Biochemist: The target is a CoA-binding domain-containing protein.

Its sequence is: MILADLGERRALLARSTSIAMVGASNDPLRPSYTVFSFLRTAGAFTVTPINPKLEEIDGIRAFASLTEYARVHGAPDIVDVFRNPASVLPIVDESIAIGARAIWFQYGVINDEAIERADAAGLDVVVDRCIKVEIARFTGGLATAGLNSGIISSRRTGVR

The starting binder is: YQEEMRAFFRELARRYEGDEAALHRAFREWLEREKERMRRESGGDAEDDEAIYRFYNLLQFLFHEVLFELAQ

The two are predicted to dock like this:
Amino acid sequence: MILADLGERRALLARSTSIAMVGASNDPLRPSYTVFSFLRTAGAFTVTPINPKLEEIDGIRAFASLTEYARVHGAPDIVDVFRNPASVLPIVDESIAIGARAIWFQYGVINDEAIERADAAGLDVVVDRCIKVEIARFTGGLATAGLNSGIISSRRTGVR
Amino acid sequence: YQEEMRAFFRELARRYEGDEAALHRAFREWLEREKERMRRESGGDAEDDEAIYRFYNLLQFLFHEVLFELAQ
């Protein structure tokens, strides 16, 4: 389902723990590094970089592909994509094959064919949004909403 | 460059204070004009498409970081 509504994206984040970030970078001038660093330190998520050119980012093991990631960790809850839109169809196909529950296309990653294919395969799809911005929106001014089972304060415990 | 863009986005947010929809429309229109200008100057090369994607991604990221800072 294409998650066009804020409540739908909030629900996805609240039920997710594992994030495989395709296009993760160790270059601090890239938004993908800032988002990776945020996810790692925000705490409720296990974020793993997917980049064939890197062995690690900040001590976190990188995998060359989503297929290799899935051999170790199984299906991720979210595949987070920082890639040129022209290059995302193989990433969608791989996400489907490994059983990812959702694919999140970051700012500017807009490919109508990729979106349609992921949606038709039953993935939840987020388009042209930043996962950090969505988490921060719910953690900062909306922390009481309980958007994650751990650090964003799942409301199963009530407070904090 | 990033510092100059953050300052521009802060001024844009001030100009449209109280009208979030107008702010986002103004940003999107500005961003599309900048993207088109970059495409014209680059000549449409495939390497230029990668650069245009990274530029778009960066500016959207910076704009929303500014909005988050101001919402505190």
């Amino acid at each position: 389902m294409i998650l066009a509504d804020l409540g739908e994206r909030r629900a996805l984040l609240a039920r997710s723990t594992s994030i495989a970030m395709v296009g993760a970078s160790n270059d601090p001038l890239r938004p993908s590094y800032t988002v990776f660093s945020f996810l790692r330190t925000a705490g409720a998520f296990t974020v793993t970089p997917i980049n064939p050119k890197l062995e690690e980012i900040d001590g976190i093991r990188a995998f060359a592909s989503l297929t290799e990631y899935a051999r170790v960790h199984g299906a991720p809850d979210i595949v987070d994509v920082f890639r040129n839109p022209a290059s995302v169809l193989p990433i969608v196909d791989e996400s489907i094959a490994i059983g990812a529950r959702a694919i999140w296309f970051q700012y500017g990653v807009i490919n109508d064919e990729a979106i349609e294919r992921a949606d038709a395969a039953g993935l939840d799809v987020v388009v042209d949004r930043c996962i950090k911005v969505e988490i921060a929106r719910f953690t900062g001014g909306l922390a009481t909403a309980g958007l994650n089972s751990g650090i964003i304060s799942s409301r199963r415990t009530g407070v904090r | 460059y990033q510092e100059e863009m953050r300052a521009f986005f802060r001024e844009l947010a001030r100009r449209y204070e109280g009208d979030e929809a107008a702010l986002h429309r103004a940003f999107r229109e500005w961003l599309e004009r900048e993207k088109e200008r970059m495409r014209r100057e680059s000549g449409g090369d495939a390497e230029d498409d990668e650069a245009i994607y990274r530029f778009y991604n960066l500016l959207q990221f910076l704009f929303h970081e500014v909005l988050f800072e101001l919402a505190q």

Structural biologist: All the structures and binding effects here are computed predictions, with nothing measured experimentally.

Biochemist: For the first step, suppose I say that R54D in the binder would impair recognition of the target. True?

Structural biologist: True, recognition is predicted to suffer. Arg54, on the binder's third helix, lies against the target's Arg30 despite their shared positive charge. Aspartate looks like a natural partner, yet the variant cannot be placed reliably, which suggests that charge alone does not govern this spot. The starting binder remains our template, the best design so far.

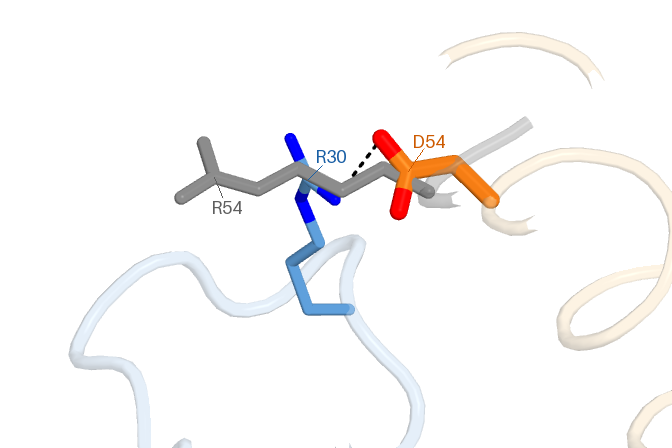
R54D beside target Arg30, with the old side chain in gray, the new one in orange and target residues in blue. These views use one predicted model apiece and draw its polar contacts as dashes; the text follows the consensus of the predictions, so the two can differ.

Biochemist: Is R28Y/F61G/E65I harmful or helpful?

Structural biologist: Very harmful, by the predictions. Binder Arg28 has no consistent partner, but Phe61 rests on the target's Pro31 and Thr34, and Glu65 forms a salt bridge with target Lys132. Glycine removes the ring and tends to loosen helices, while isoleucine removes the charge. No dependable complex emerges, and this step cannot apportion the blame. The template is unchanged.

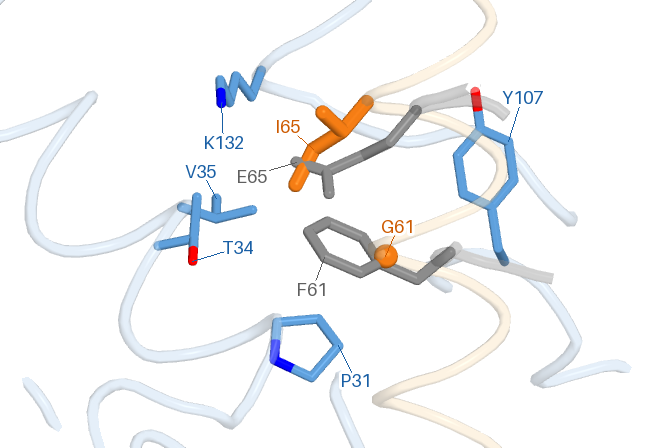
F61G and E65I with target Pro31, Thr34, Val35, Tyr107 and Lys132.

Biochemist: Pick a word for the F68L variant's binding: stronger or weaker?

Structural biologist: Stronger, as modelled. Near the end of the binder's third helix, Phe68 touches the target's Ala136, whereas leucine reaches both Val133 and Ala136. A smaller, branched hydrophobic side chain may fit that target helix better than a flat ring. Binder Tyr56 also gains contact with target Tyr107. F68L enters the template.

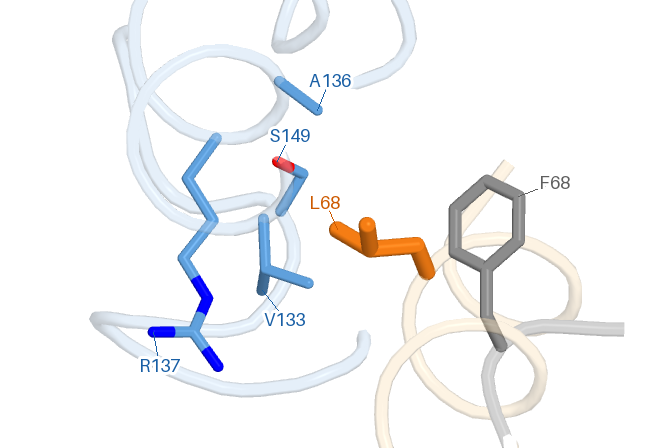
F68L with target Val133, Ala136, Arg137 and Ser149.

Biochemist: R54Q would impair recognition of the target. True?

Structural biologist: Not true; predicted recognition stays steady. Glutamine removes the like charge beside target Arg30 and only grazes that residue. Elsewhere, binder Gln60 gains a hydrogen bond to target Asp128, while Tyr56 loses its contact with target Tyr107. These changes may offset each other, and the template keeps Arg54.

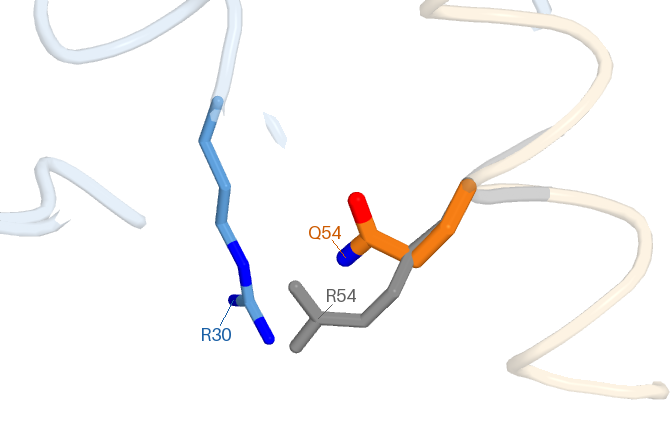
R54Q next to target Arg30.

Biochemist: Does N57I/Q60I/F61V harm or help?

Structural biologist: It does great harm to computed binding. In the template, Asn57 hydrogen-bonds to the backbone of target Tyr107, Gln60 leans on that tyrosine, and Phe61 sits among target Pro31, Thr34, Tyr107, Cys130 and Lys132. The variant has no trustworthy placement. Lost hydrogen bonding, a missing ring and three beta-branched residues in one helix could all contribute. None of these substitutions is kept.

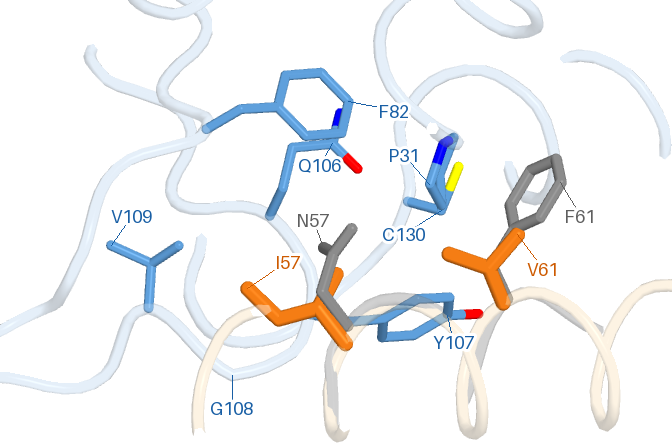
F61V and N57I, with the variant laid onto the earlier design's pose, near target Pro31, Phe82, Tyr107 and Cys130.

Biochemist: Which word suits the E65R variant's binding: stronger or weaker?

Structural biologist: Far weaker, in the prediction. Glu65 pairs with the target's Lys132, whereas arginine finds no lasting partner. The binder moves, and its Tyr56 contact and His64 hydrogen bond with target Tyr107 disappear, although Gln60 gains a hydrogen bond to target Asp128. The likely cause is that a positive side chain replaces the acid complementing the lysine. Glu65 stays.

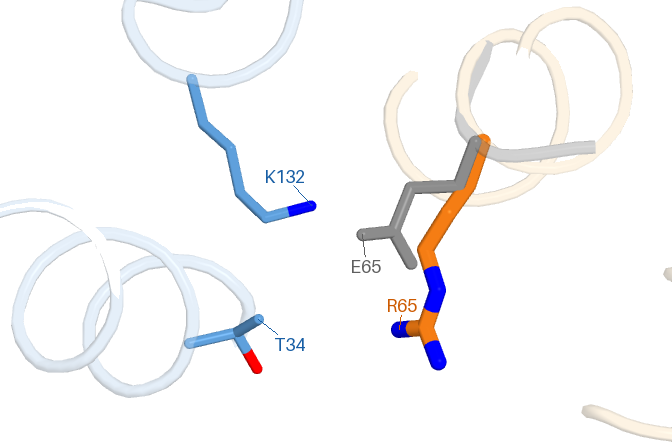
E65R with target Thr34 and Lys132.

Biochemist: E17P would make recognition of the target poorer. Is that so?

Structural biologist: No, modelled recognition holds about level. Position 17 lies in a binder loop, where neither glutamate nor proline keeps in contact with the target. Loops often accommodate proline more easily than helices do, which may explain the tolerance. The template retains Glu17.

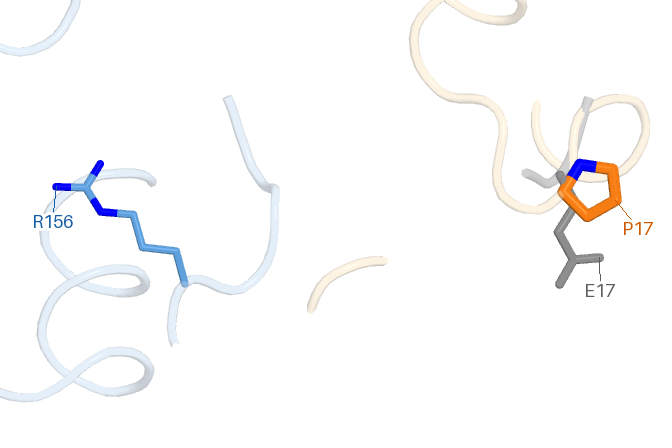
E17P shown with target Arg156.

Biochemist: Is N57I on its own harmful or helpful?

Structural biologist: Severely harmful, according to the predictions. The amide of binder Asn57 hydrogen-bonds to the backbone of Tyr107, in a target loop. Isoleucine's side chain cannot do that, and the modelled complex becomes uncertain. I infer that this bond helps anchor the helix. This substitution could suffice to explain the N57I/Q60I/F61V result, though it does not clear the other two. Asn57 stays.

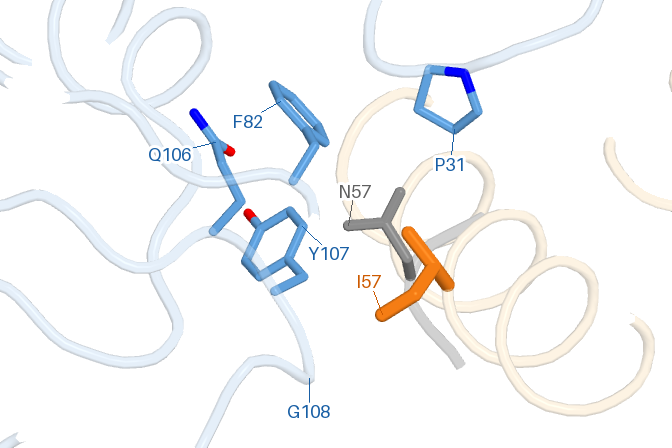
N57I with target Pro31, Phe82, Gln106, Tyr107 and Gly108.

Biochemist: Stronger or weaker binding for Y56D?

Structural biologist: Much stronger, as computed. Binder Tyr56 lies against target Tyr107 and Gly108. Aspartate keeps only the Gly108 contact and brings a negative charge near target Asp128, which would ordinarily be unfavorable. Meanwhile, binder Gln60 gains a hydrogen bond to Asp128. Removing the bulky ring may let the helix settle against the loop, but that bond also appears with R54Q and E65R, so it hardly explains the gain alone. Y56D joins F68L in the template.

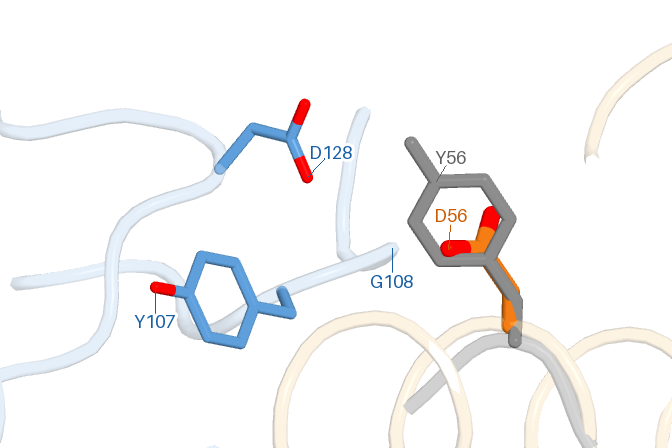
Y56D with target Tyr107, Gly108 and Asp128.

Biochemist: Y53L/D56H/Q60L would impair recognition. True?

Structural biologist: True, and the predicted loss is large. Binder Tyr53 nestles among target Phe82, Arg83, Asn84, Pro85, Gly108 and Val109, and hydrogen-bonds to the Arg83 backbone. Leucine lacks both its reach and its hydroxyl. Histidine returns a ring to position 56, and Leu60 cannot reproduce the hydrogen bond to target Asp128. No credible arrangement is found, and the three effects cannot be separated. The template stands.

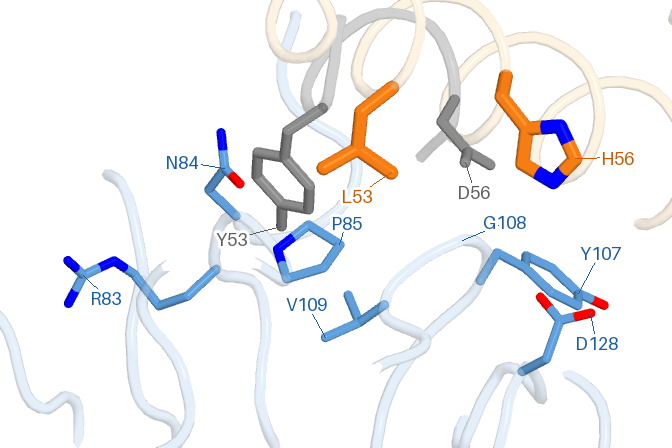
Y53L and D56H with target Arg83, Asn84, Pro85, Gly108 and Asp128.

Biochemist: Would R54W be harmful or helpful?

Structural biologist: Harmful, the predictions suggest. Tryptophan still lies against target Arg30 and removes the like charge, but the binder shifts and its Asn57 loses contact with target Phe82. The rigid ring may be awkward to accommodate. Since aspartate and glutamine bring no gain either, the apparent repulsion seems a poor guide here. Arg54 remains.

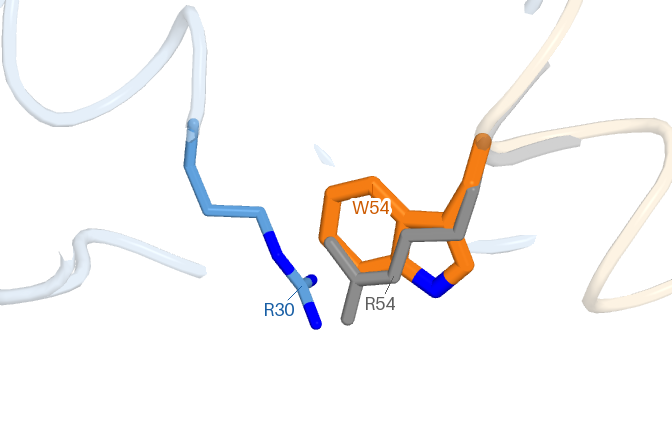
R54W beside target Arg30.

Biochemist: Choose a word for binding with E20Y/L58M/L67I: stronger or weaker?

Structural biologist: Weaker, as modelled. Glu20, on the binder's second helix, brushes target Ile152, while tyrosine has no regular partner. Met58 keeps the contact that leucine makes with target Pro31, and Ile67 gains one with target Ile151. The binder also moves. These contacts do not explain the decline or single out a substitution, and all three are left behind.

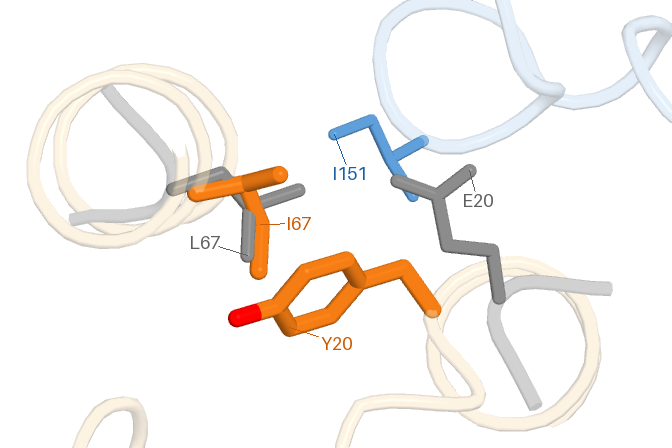
E20Y and L67I near target Ile151, with the old binder laid onto the new pose.

Biochemist: R28S would hurt recognition of the target. True?

Structural biologist: Not true; it is expected to stay much the same. In the current template, Arg28 on the second helix forms a salt bridge with target Asp128. Serine gives that up and just skims target Arg155. As the binder repositions, its Glu32 forms a salt bridge with Arg155, while its Lys35 comes near that same positive charge. One ion pair may compensate for the other. The template keeps Arg28.

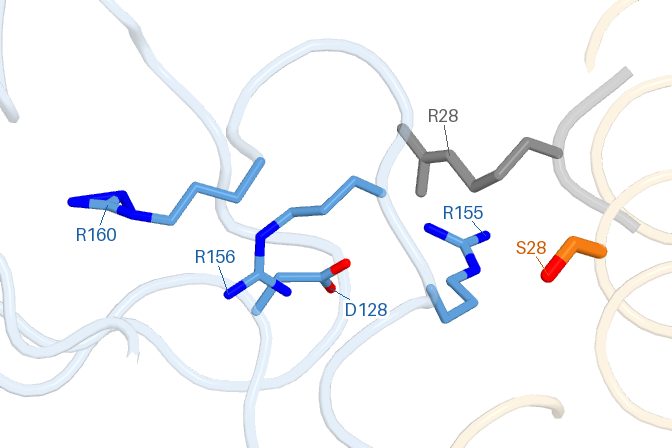
R28S with target Asp128, Arg155, Arg156 and Arg160.

Biochemist: Is E20D harmful or helpful?

Structural biologist: Neither, going by the predictions. Binder Glu20 makes only glancing contact with target Ile152, whereas the shorter aspartate meets target Ile151 and Ser153 and hydrogen-bonds to the serine. The added contacts bring no evident benefit, perhaps because they replace equally good interactions with water. The template does not change.

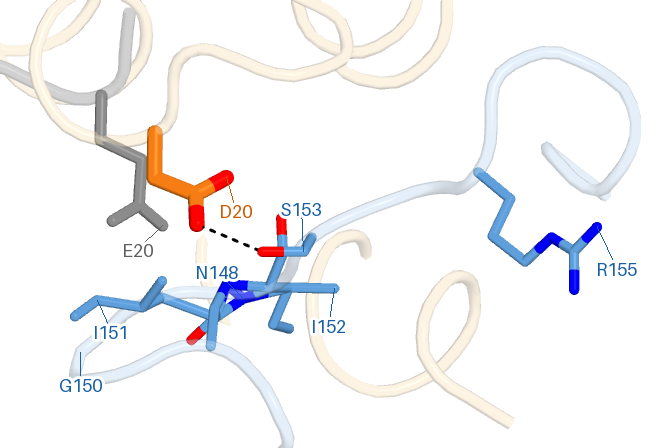
E20D with target Ile151, Ile152, Ser153 and Arg155.

Biochemist: And for E20D/D48G/L59M, is binding stronger or weaker?

Structural biologist: Stronger, the computation indicates. The binder sits differently, and Asp20 now has no persistent target contact. Positions 48 and 59, both on the third helix, have none before or after. The contacts therefore leave the gain unexplained. E20D alone is about neutral and the other two are not tried separately, so the credit belongs to the combination. All three enter the template.

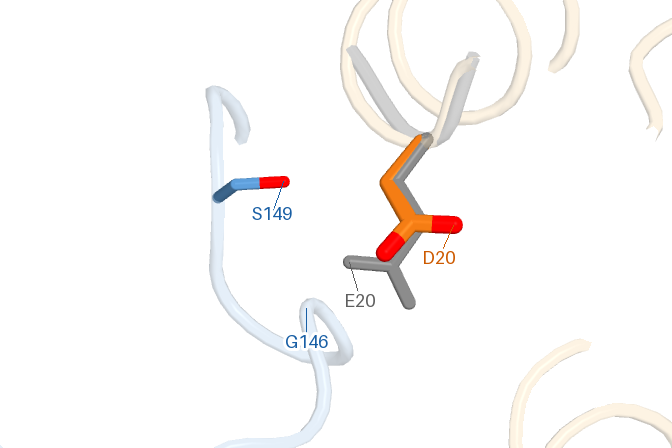
E20D with target Gly146 and Ser149, with the old binder laid onto the new pose.

Biochemist: F61L would impair recognition of the target. True?

Structural biologist: No, predicted recognition is about equal. Binder Phe61 touches target Pro31, Thr34 and Cys130, and leucine retains the first two as the binder adjusts its position. An aromatic ring thus seems dispensable if a sizeable hydrophobic side chain covers this patch. Glycine and valine appear only in triple variants, so their individual costs are unknown. Phe61 stays.

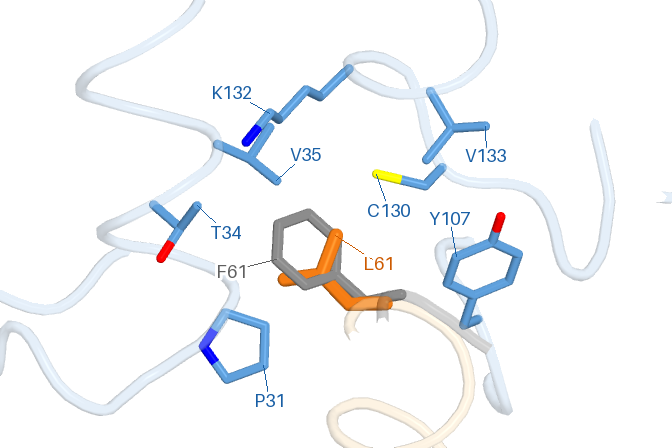
F61L with target Pro31, Thr34, Tyr107 and Cys130.

Biochemist: Does H64N do harm or good?

Structural biologist: Neither, as far as the predictions go. Binder His64 hydrogen-bonds to target Tyr107 and rests against both it and Val133. Asparagine preserves all of these contacts, probably because its amide can stand in for a histidine ring nitrogen. The template keeps His64.

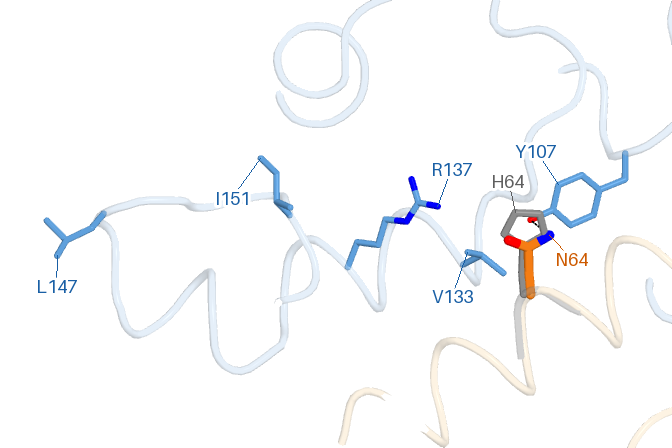
H64N with target Tyr107, Val133, Arg137, Leu147 and Ile151.

Biochemist: Which design comes out best overall?

Structural biologist: The one carrying E20D/D48G/Y56D/L59M/F68L. Its predicted binding is far better than the starting binder's, and its interface is modelled with confidence.

Its sequence is: YQEEMRAFFRELARRYEGDDAALHRAFREWLEREKERMRRESGGDAEGDEAIYRFDNLMQFLFHEVLLELAQ

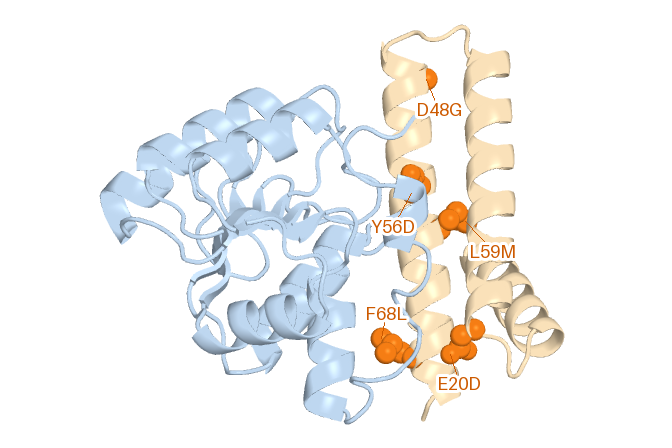
The whole final complex, with the target in pale blue, the binder in pale orange and side chains that differ from the start as orange spheres.

Biochemist: So what does this target want from a binder?

Structural biologist: The predictions favor an interface carried mainly by the third helix, with well-placed polar anchors. The clearest are binder Asn57, which bonds to the target's Tyr107 backbone, and the acidic Glu65, opposite target Lys132. Binder Tyr53 spans the target loops around Arg83 and Gly108, and Gln60 bonds to target Asp128, though both are changed only in combinations. Binder Glu50 bonds to target Asn84 but is never varied.

Around those anchors, the predictions prefer aspartate to tyrosine at binder position 56, against target Gly108, and leucine to phenylalanine at 68, against target Val133 and Ala136. Position 61 accepts phenylalanine or leucine over target Pro31 and Thr34, and position 64 accepts histidine or asparagine as a hydrogen-bonding partner for target Tyr107.

They argue against a hydrophobic replacement such as isoleucine at 57, a positive charge at 65, and aspartate or tryptophan at 54. They also caution against judging by contacts alone: an extra hydrogen bond can bring no gain, and the best design still has like charges facing the target at both 54 and 56.